The binder covers a largely helical surface of dihydroneopterin aldolase, where a hydrophobic patch and an adjoining loop are bordered by charged and polar side chains.

Target sequence: MDTVFIEGLEVDTLIGAYDWERGIRQCLRLDLTFGWDIRPAAENDELEKALDYAEVTVAIDRFAQASRFELVETFAECLAAGLMNQFGIPWLRLRVTKPGVNTRASALGVEIERGCR

Starting minibinder, 69 residues: HLRDINDPNAKSAIIFLLAILEGKGAEEGWSQEDKESFKAHAKLFKENLPDDKGMVEFAEATTAEIEAQ

Here is the predicted structure of the unmutated complex.
Amino acid sequence: MDTVFIEGLEVDTLIGAYDWERGIRQCLRLDLTFGWDIRPAAENDELEKALDYAEVTVAIDRFAQASRFELVETFAECLAAGLMNQFGIPWLRLRVTKPGVNTRASALGVEIERGCR
Amino acid sequence: HLRDINDPNAKSAIIFLLAILEGKGAEEGWSQEDKESFKAHAKLFKENLPDDKGMVEFAEATTAEIEAQ
């Protein structure tokens, strides 16, 4: 199946279990790959048959702005299911990267794959 | 069906819808249709997933805002 992608999308959200994290927004980096057959849109250059990246990006940002999760695992799970449901996406891979505050790692996060390819 | 809110996909879909509606309303203003949709889904979420306290607080605060309009 063809894929469409958005890489390096930055969003601000409440994330983390520590008390100091509950009071500030942190920037997460998102890398997304969607299963999407691009041939119908490409056949006649028809925008309405393509996955609408602008709408997807707005939805992701709105989800992040509303989210108040402690775990990146929960954030990733809900975002993936929400995008698949709202946009009719049959498969996606999502990588959520959080800055490695107070660690030797520069970043940490999760990568999940959902649906059928 | 939204009645099956314990389905992980149903929970995520409701959270996603609430977030989309609030963001749209804040940027573009609330239509009556969007107000009604938000309130209905916020009620459903709160009744079935009360332990998700952060998202319940979000849903309640936003409902109060649109009802004050």

At the start, binder helix 1 lays I15, F16 and I20 across the patch around target F63, while binder E27 forms a salt bridge with target R62. From helix 3, binder F58 rests on target A66. All structures here are computed models, and the binding outcomes are predicted from them rather than measured. Each mutant is built on and compared with the baseline, the best design so far.

## Mutant 1: F58W

Following F58W, the complex shows essentially unchanged predicted binding. The larger ring on helix 3 gives up target A66 and only grazes R68. Elsewhere, gains and losses may cancel: binder A13 gains target A81, for example, while binder I15 loses target F63. The baseline stays.

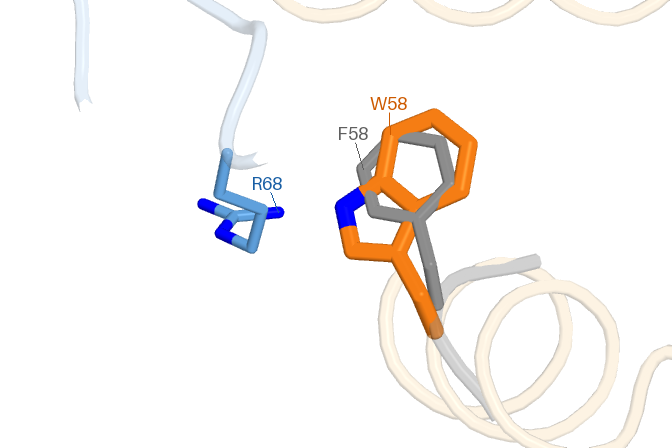
F58W beside target R68, with the old binder laid onto the new pose, the old side chain gray, the new one orange and target residues blue. These views use one predicted model apiece and draw its polar contacts as dashes; the text counts only contacts that most of the models share.

## Mutant 2: A19Y

Computed for A19Y: much tighter binding to the target. Alanine on helix 1 scarcely reaches target R62, F63 and A66, whereas tyrosine packs against F63, A66, S67 and F69. The ring probably fills vacant space where the target helix meets the loop, outweighing binder F16's loss of target A59 and Q86. A19Y enters the baseline.

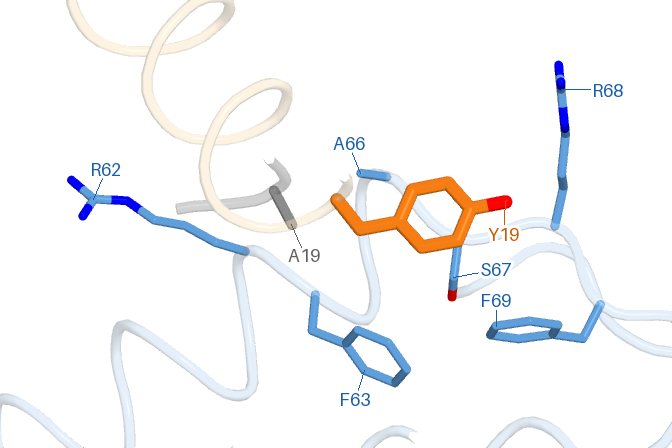
A19Y with target R62, F63, A66, S67, R68 and F69.

## Mutant 3: I20V

Carrying I20V, the binder is predicted to bind far better than the baseline. Isoleucine touches target A59, R62 and F63; valine keeps only F63, and binder E22 now meets target A66. The smaller side chain may let helix 1 settle more comfortably. I20V is kept.

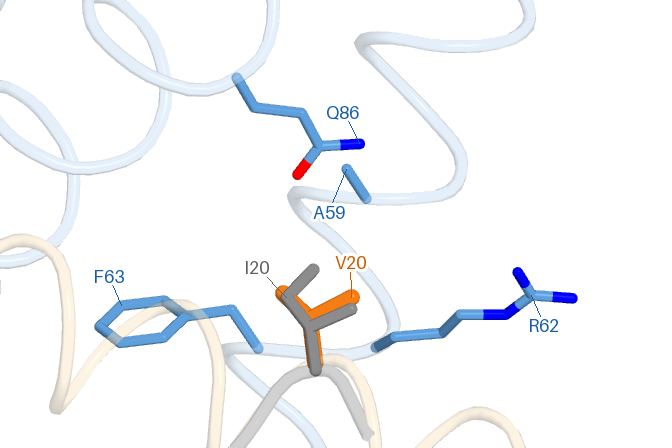
I20V with target A59, R62, F63 and Q86.

## Mutant 4: F16L, E27V

Predicted affinity for F16L with E27V: severely compromised. In the baseline, binder F16 sits among target F63, C78, L79, G82 and L83, and binder E27 pairs with target R62. The mutant cannot be placed reliably on the target, and losing either the ring or the charge could be responsible. Neither mutation is kept.

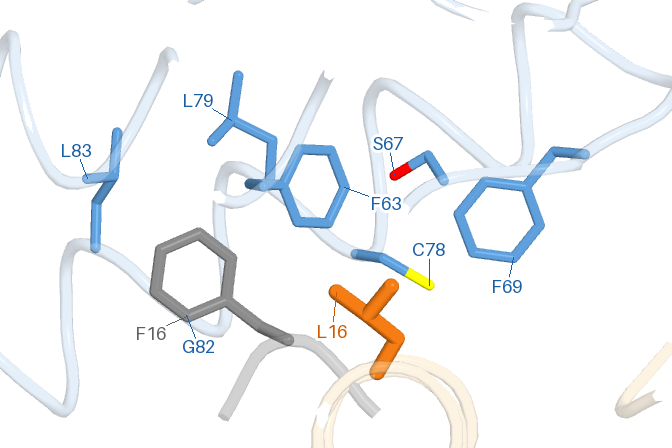
F16L with target residues including F63, C78, L79, G82 and L83.

## Mutant 5: E27D

The models suggest that the E27D mutant binds less strongly than the baseline. Aspartate is a methylene shorter than glutamate, but both form the salt bridge with target R62, so the contacts do not explain the drop. E27 stays.

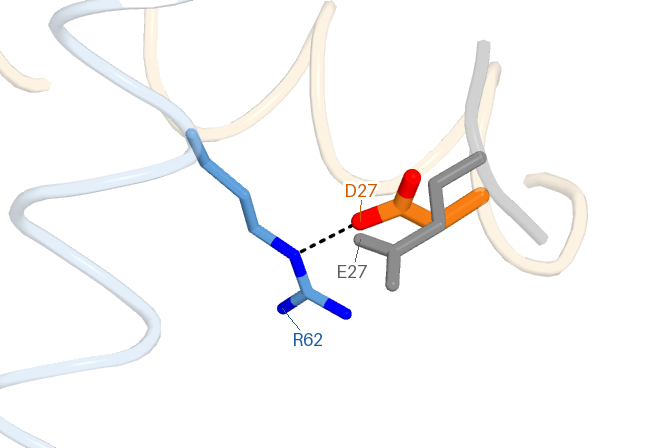
E27D beside target R62.

## Mutant 6: A13Q, F16Q

With A13Q and F16Q, predicted affinity falls sharply. Baseline A13 touches target A81 and N85, beside the patch that binder F16 covers, but the mutant has no dependable docked arrangement. A polar amide facing that hydrophobic patch is a plausible cause, although the mutations are not separated here. The baseline stands.

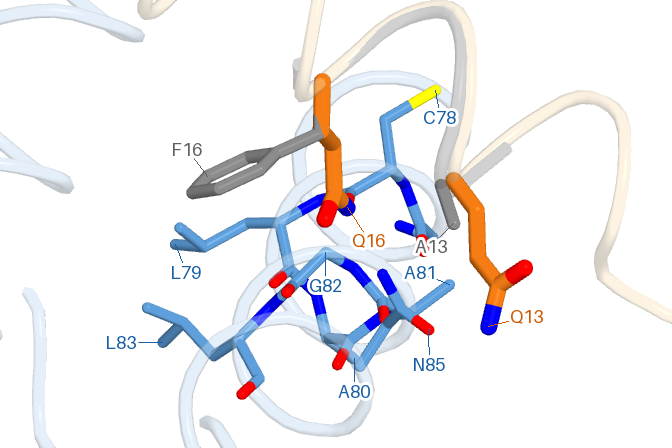
F16Q and A13Q, laid onto the earlier design's pose, with target residues including C78, L79, A81, G82, L83 and N85.

## Mutant 7: S12P, K24Q

Following S12P and K24Q, the complex shows improved predicted binding. Proline, early in helix 1, keeps serine's contacts with target E77 and C78 and adds A81. Glutamine replaces a positive charge close to target R62 with a hydrogen bond to it. Binder E27 trades its salt bridge for packing on that arginine, and binder A13 loses target N85. Added packing, relieved repulsion or both could explain the gain. Both mutations carry forward.

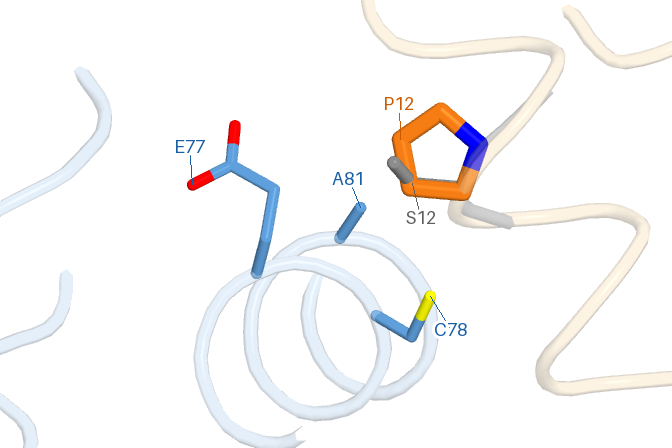
S12P with target E77, C78 and A81.

## Mutant 8: A61E

Computed for A61E: essentially unaltered binding. Neither alanine nor glutamate at this helix 3 position makes lasting contact with the target, which probably explains why the added charge matters little. A61 stays.

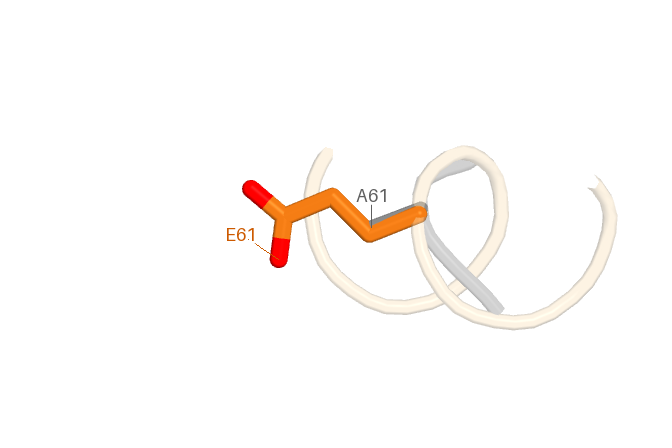
A61E, with no target residue near enough to draw.

## Mutant 9: I15A, E27Q, E28Q

Carrying I15A, E27Q and E28Q, the binder is greatly impaired in predicted binding. Binder I15 lies against target F69 and C78, while alanine only brushes C78. Binder E28's salt bridge with target R62 disappears, and the hydrogen bond to that arginine passes from binder Q24 to Q27. Lost hydrophobic bulk and lost charge pairing may both contribute. The baseline is retained.

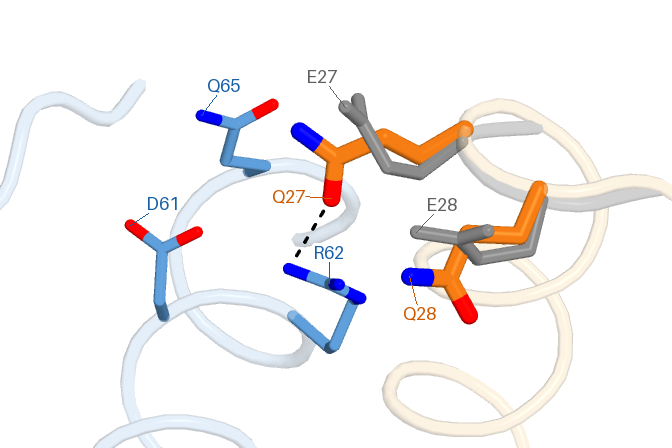
E27Q and E28Q with target D61, R62 and Q65.

## Mutant 10: R3I, A13Q, L49F

Predicted affinity for R3I, A13Q and L49F: improved. Glutamine keeps alanine's contact with target A81 and extends to N85. In the binder's loops, I3 skims target N85 where R3 had no stable contact, and position 49 remains unengaged. Binder L2 loses target N85, and binder Q24 loses its hydrogen bond to target R62.

Glutamine's reach may help, but no mutation is isolated. Its tolerance here does point toward F16Q as the problem in mutant 6. R3I, A13Q and L49F join the baseline.

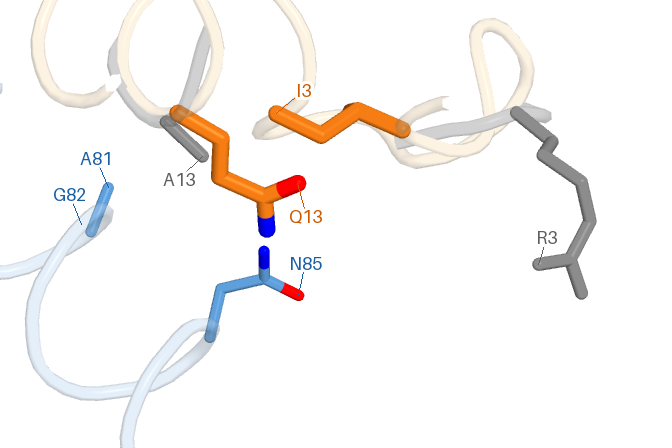
A13Q and R3I with target A81, G82 and N85.

## Mutant 11: F58W

In the models, F58W seems to bind about as strongly as the current baseline. Binder F58 now leans on target R68, which tryptophan hardly touches. As in mutant 1, this peripheral contact appears to matter little. F58 stays.

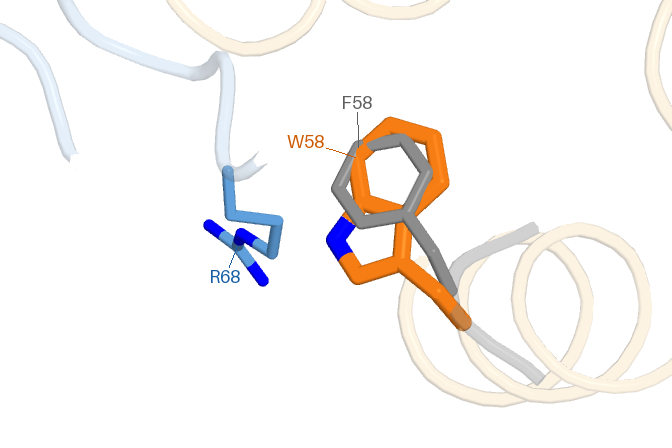
F58W beside target R68.

## Mutant 12: F16L

With F16L alone, computed affinity falls steeply. Leucine retains target F63, L79 and G82 but loses C78 and L83. Binder V20 gains target A59 and R62, while binder P12, I15 and E22 lose target E77, F69 and A66, respectively. Hydrophobicity alone seems insufficient: the broad ring may seat the whole helix. This mutation could also account for mutant 4. F16 stays.

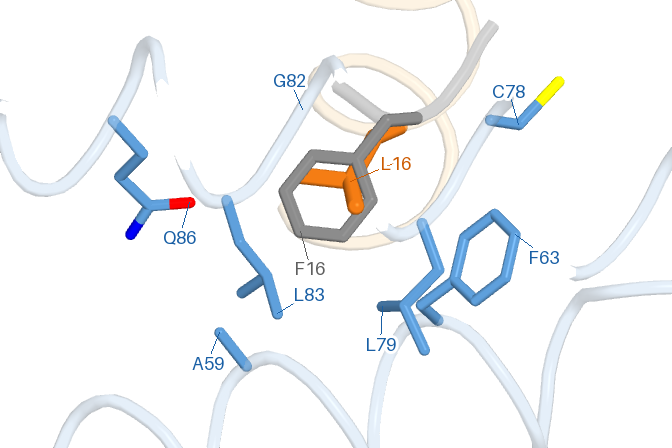
F16L with target residues including F63, C78, L79, G82 and L83.

## Mutant 13: Q13N, Y19F

Following Q13N and Y19F, the complex shows impaired predicted binding. The shorter asparagine holds target N85 but loses A81. Phenylalanine keeps tyrosine's partners and adds target R68. Binder P12 loses target E77, and binder F16 exchanges target C78 for Q86. The losses cluster near binder position 13, though this pair alone cannot establish the cause. Neither mutation is kept.

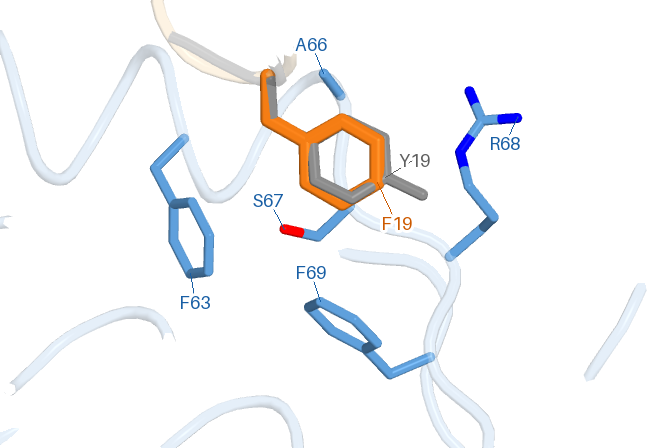
Y19F with target F63, A66, S67, R68 and F69.

## Mutant 14: F16R, V20L, F58Y

Computed for F16R, V20L and F58Y: much weaker binding. The binder moves to a different site, with R16 against target W20, P99 and V101, and binder L20 against target W20, I24 and Q26. Binder position 58 loses its contact with target R68. The cost of burying arginine in the original hydrophobic patch may drive the move, although the other mutations could contribute. The baseline stands.

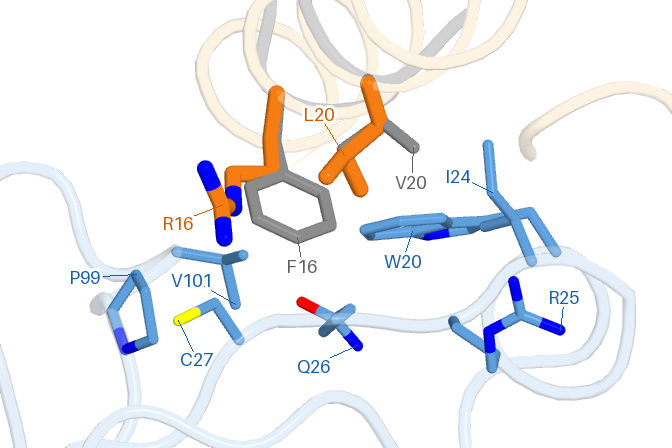
F16R and V20L, with the old binder laid onto the new pose, near target W20, I24, Q26, P99 and V101.

## Mutant 15: Y19F

Carrying Y19F alone, the binder is about unchanged in predicted binding. The ring still covers target F63, A66, S67 and F69 and also meets R68, so the hydroxyl appears dispensable. This implicates Q13N, alone or in combination, in mutant 13. Y19 stays.

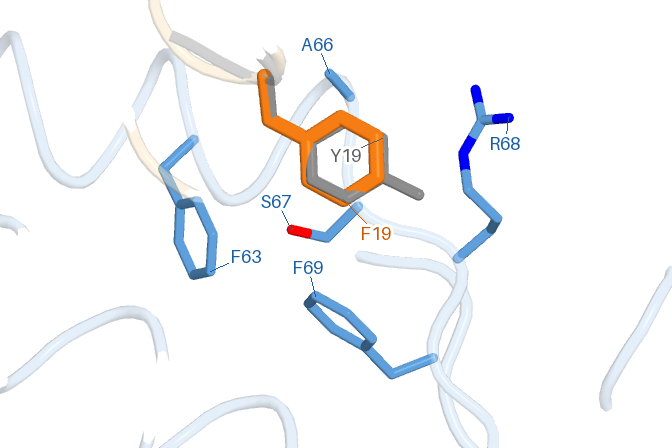
Y19F beside target F63, A66, S67, R68 and F69.

## Mutant 16: P12V, Y19R, E27L

Predicted affinity for P12V, Y19R and E27L: heavily compromised. Arginine loses the ring's contacts with target S67 and F69 and brings a positive charge near R68. Valine loses target E77, and leucine leaves target R62. Binder E22 gains a salt bridge with target R68, but binder E28 loses its own with target R62. Lost packing and charge repulsion are plausible causes, with no single mutation isolated. None is kept.

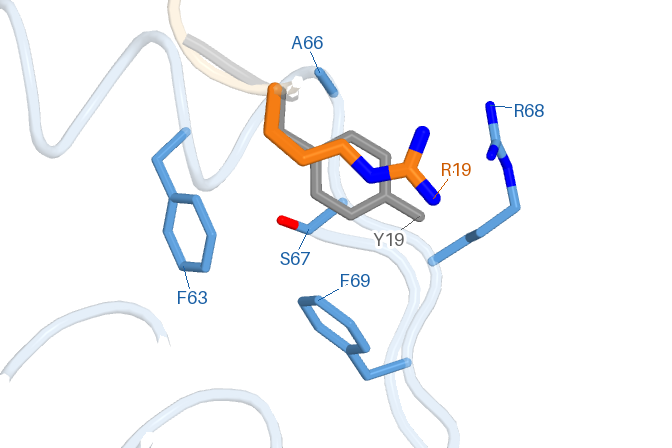
Y19R with target F63, A66, S67, R68 and F69.

## Mutant 17: E27T

The E27T mutant is expected to bind about as strongly as the baseline. Threonine preserves the packing against target R62 and adds a hydrogen bond to target Q65. With binder E28 supplying the salt bridge, a charge at position 27 seems unnecessary. E27 stays.

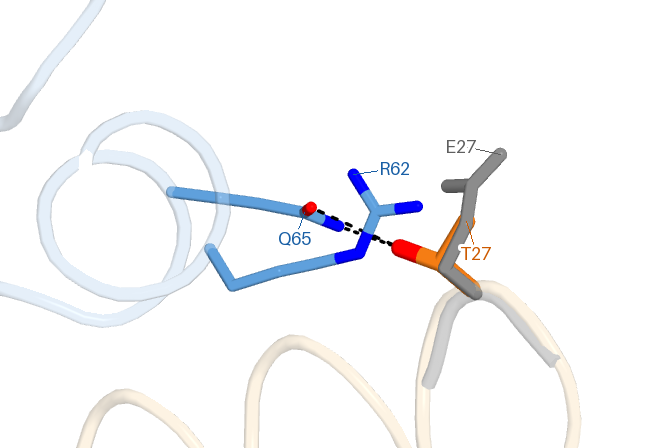
E27T with target R62 and Q65.

## The best design and what the target favors

The best design is mutant 10, which carries R3I, S12P, A13Q, A19Y, I20V, K24Q and L49F and is predicted to bind far better than the start.

Final sequence: HLIDINDPNAKPQIIFLLYVLEGQGAEEGWSQEDKESFKAHAKLFKENFPDDKGMVEFAEATTAEIEAQ

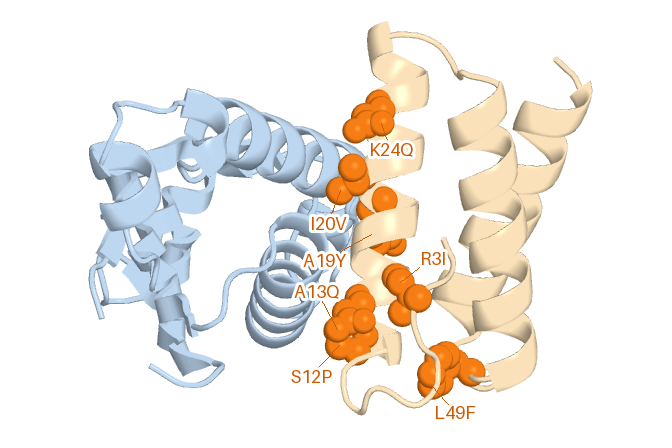
The whole final complex, with the target pale blue, the binder pale orange and side chains that differ from the start as orange spheres.

The predictions favor an interface carried by binder helix 1 and anchored by aromatic rings. Position 16 calls for phenylalanine against target F63, C78, L79, G82 and L83. Position 19 takes tyrosine or phenylalanine against target F63, A66, S67 and F69. Beside them, position 20 does better with valine than isoleucine.

With less certainty, because the mutations come in groups, the predictions favor binder P12 and Q13 near target A81, and binder I15 against target F69 and C78. Around target R62, they favor a neutral Q24 and an acidic E28 on the binder. Binder position 27 accepts glutamate or threonine, although aspartate fares worse on an earlier baseline, and positions 58 and 61 tolerate the changes tried.

The predictions argue most directly against trading the ring at binder position 16 for leucine. The grouped mutants also warn against a polar or charged residue there, arginine at 19, shorter side chains at 13 or 15, and removing the negative charge that faces target R62.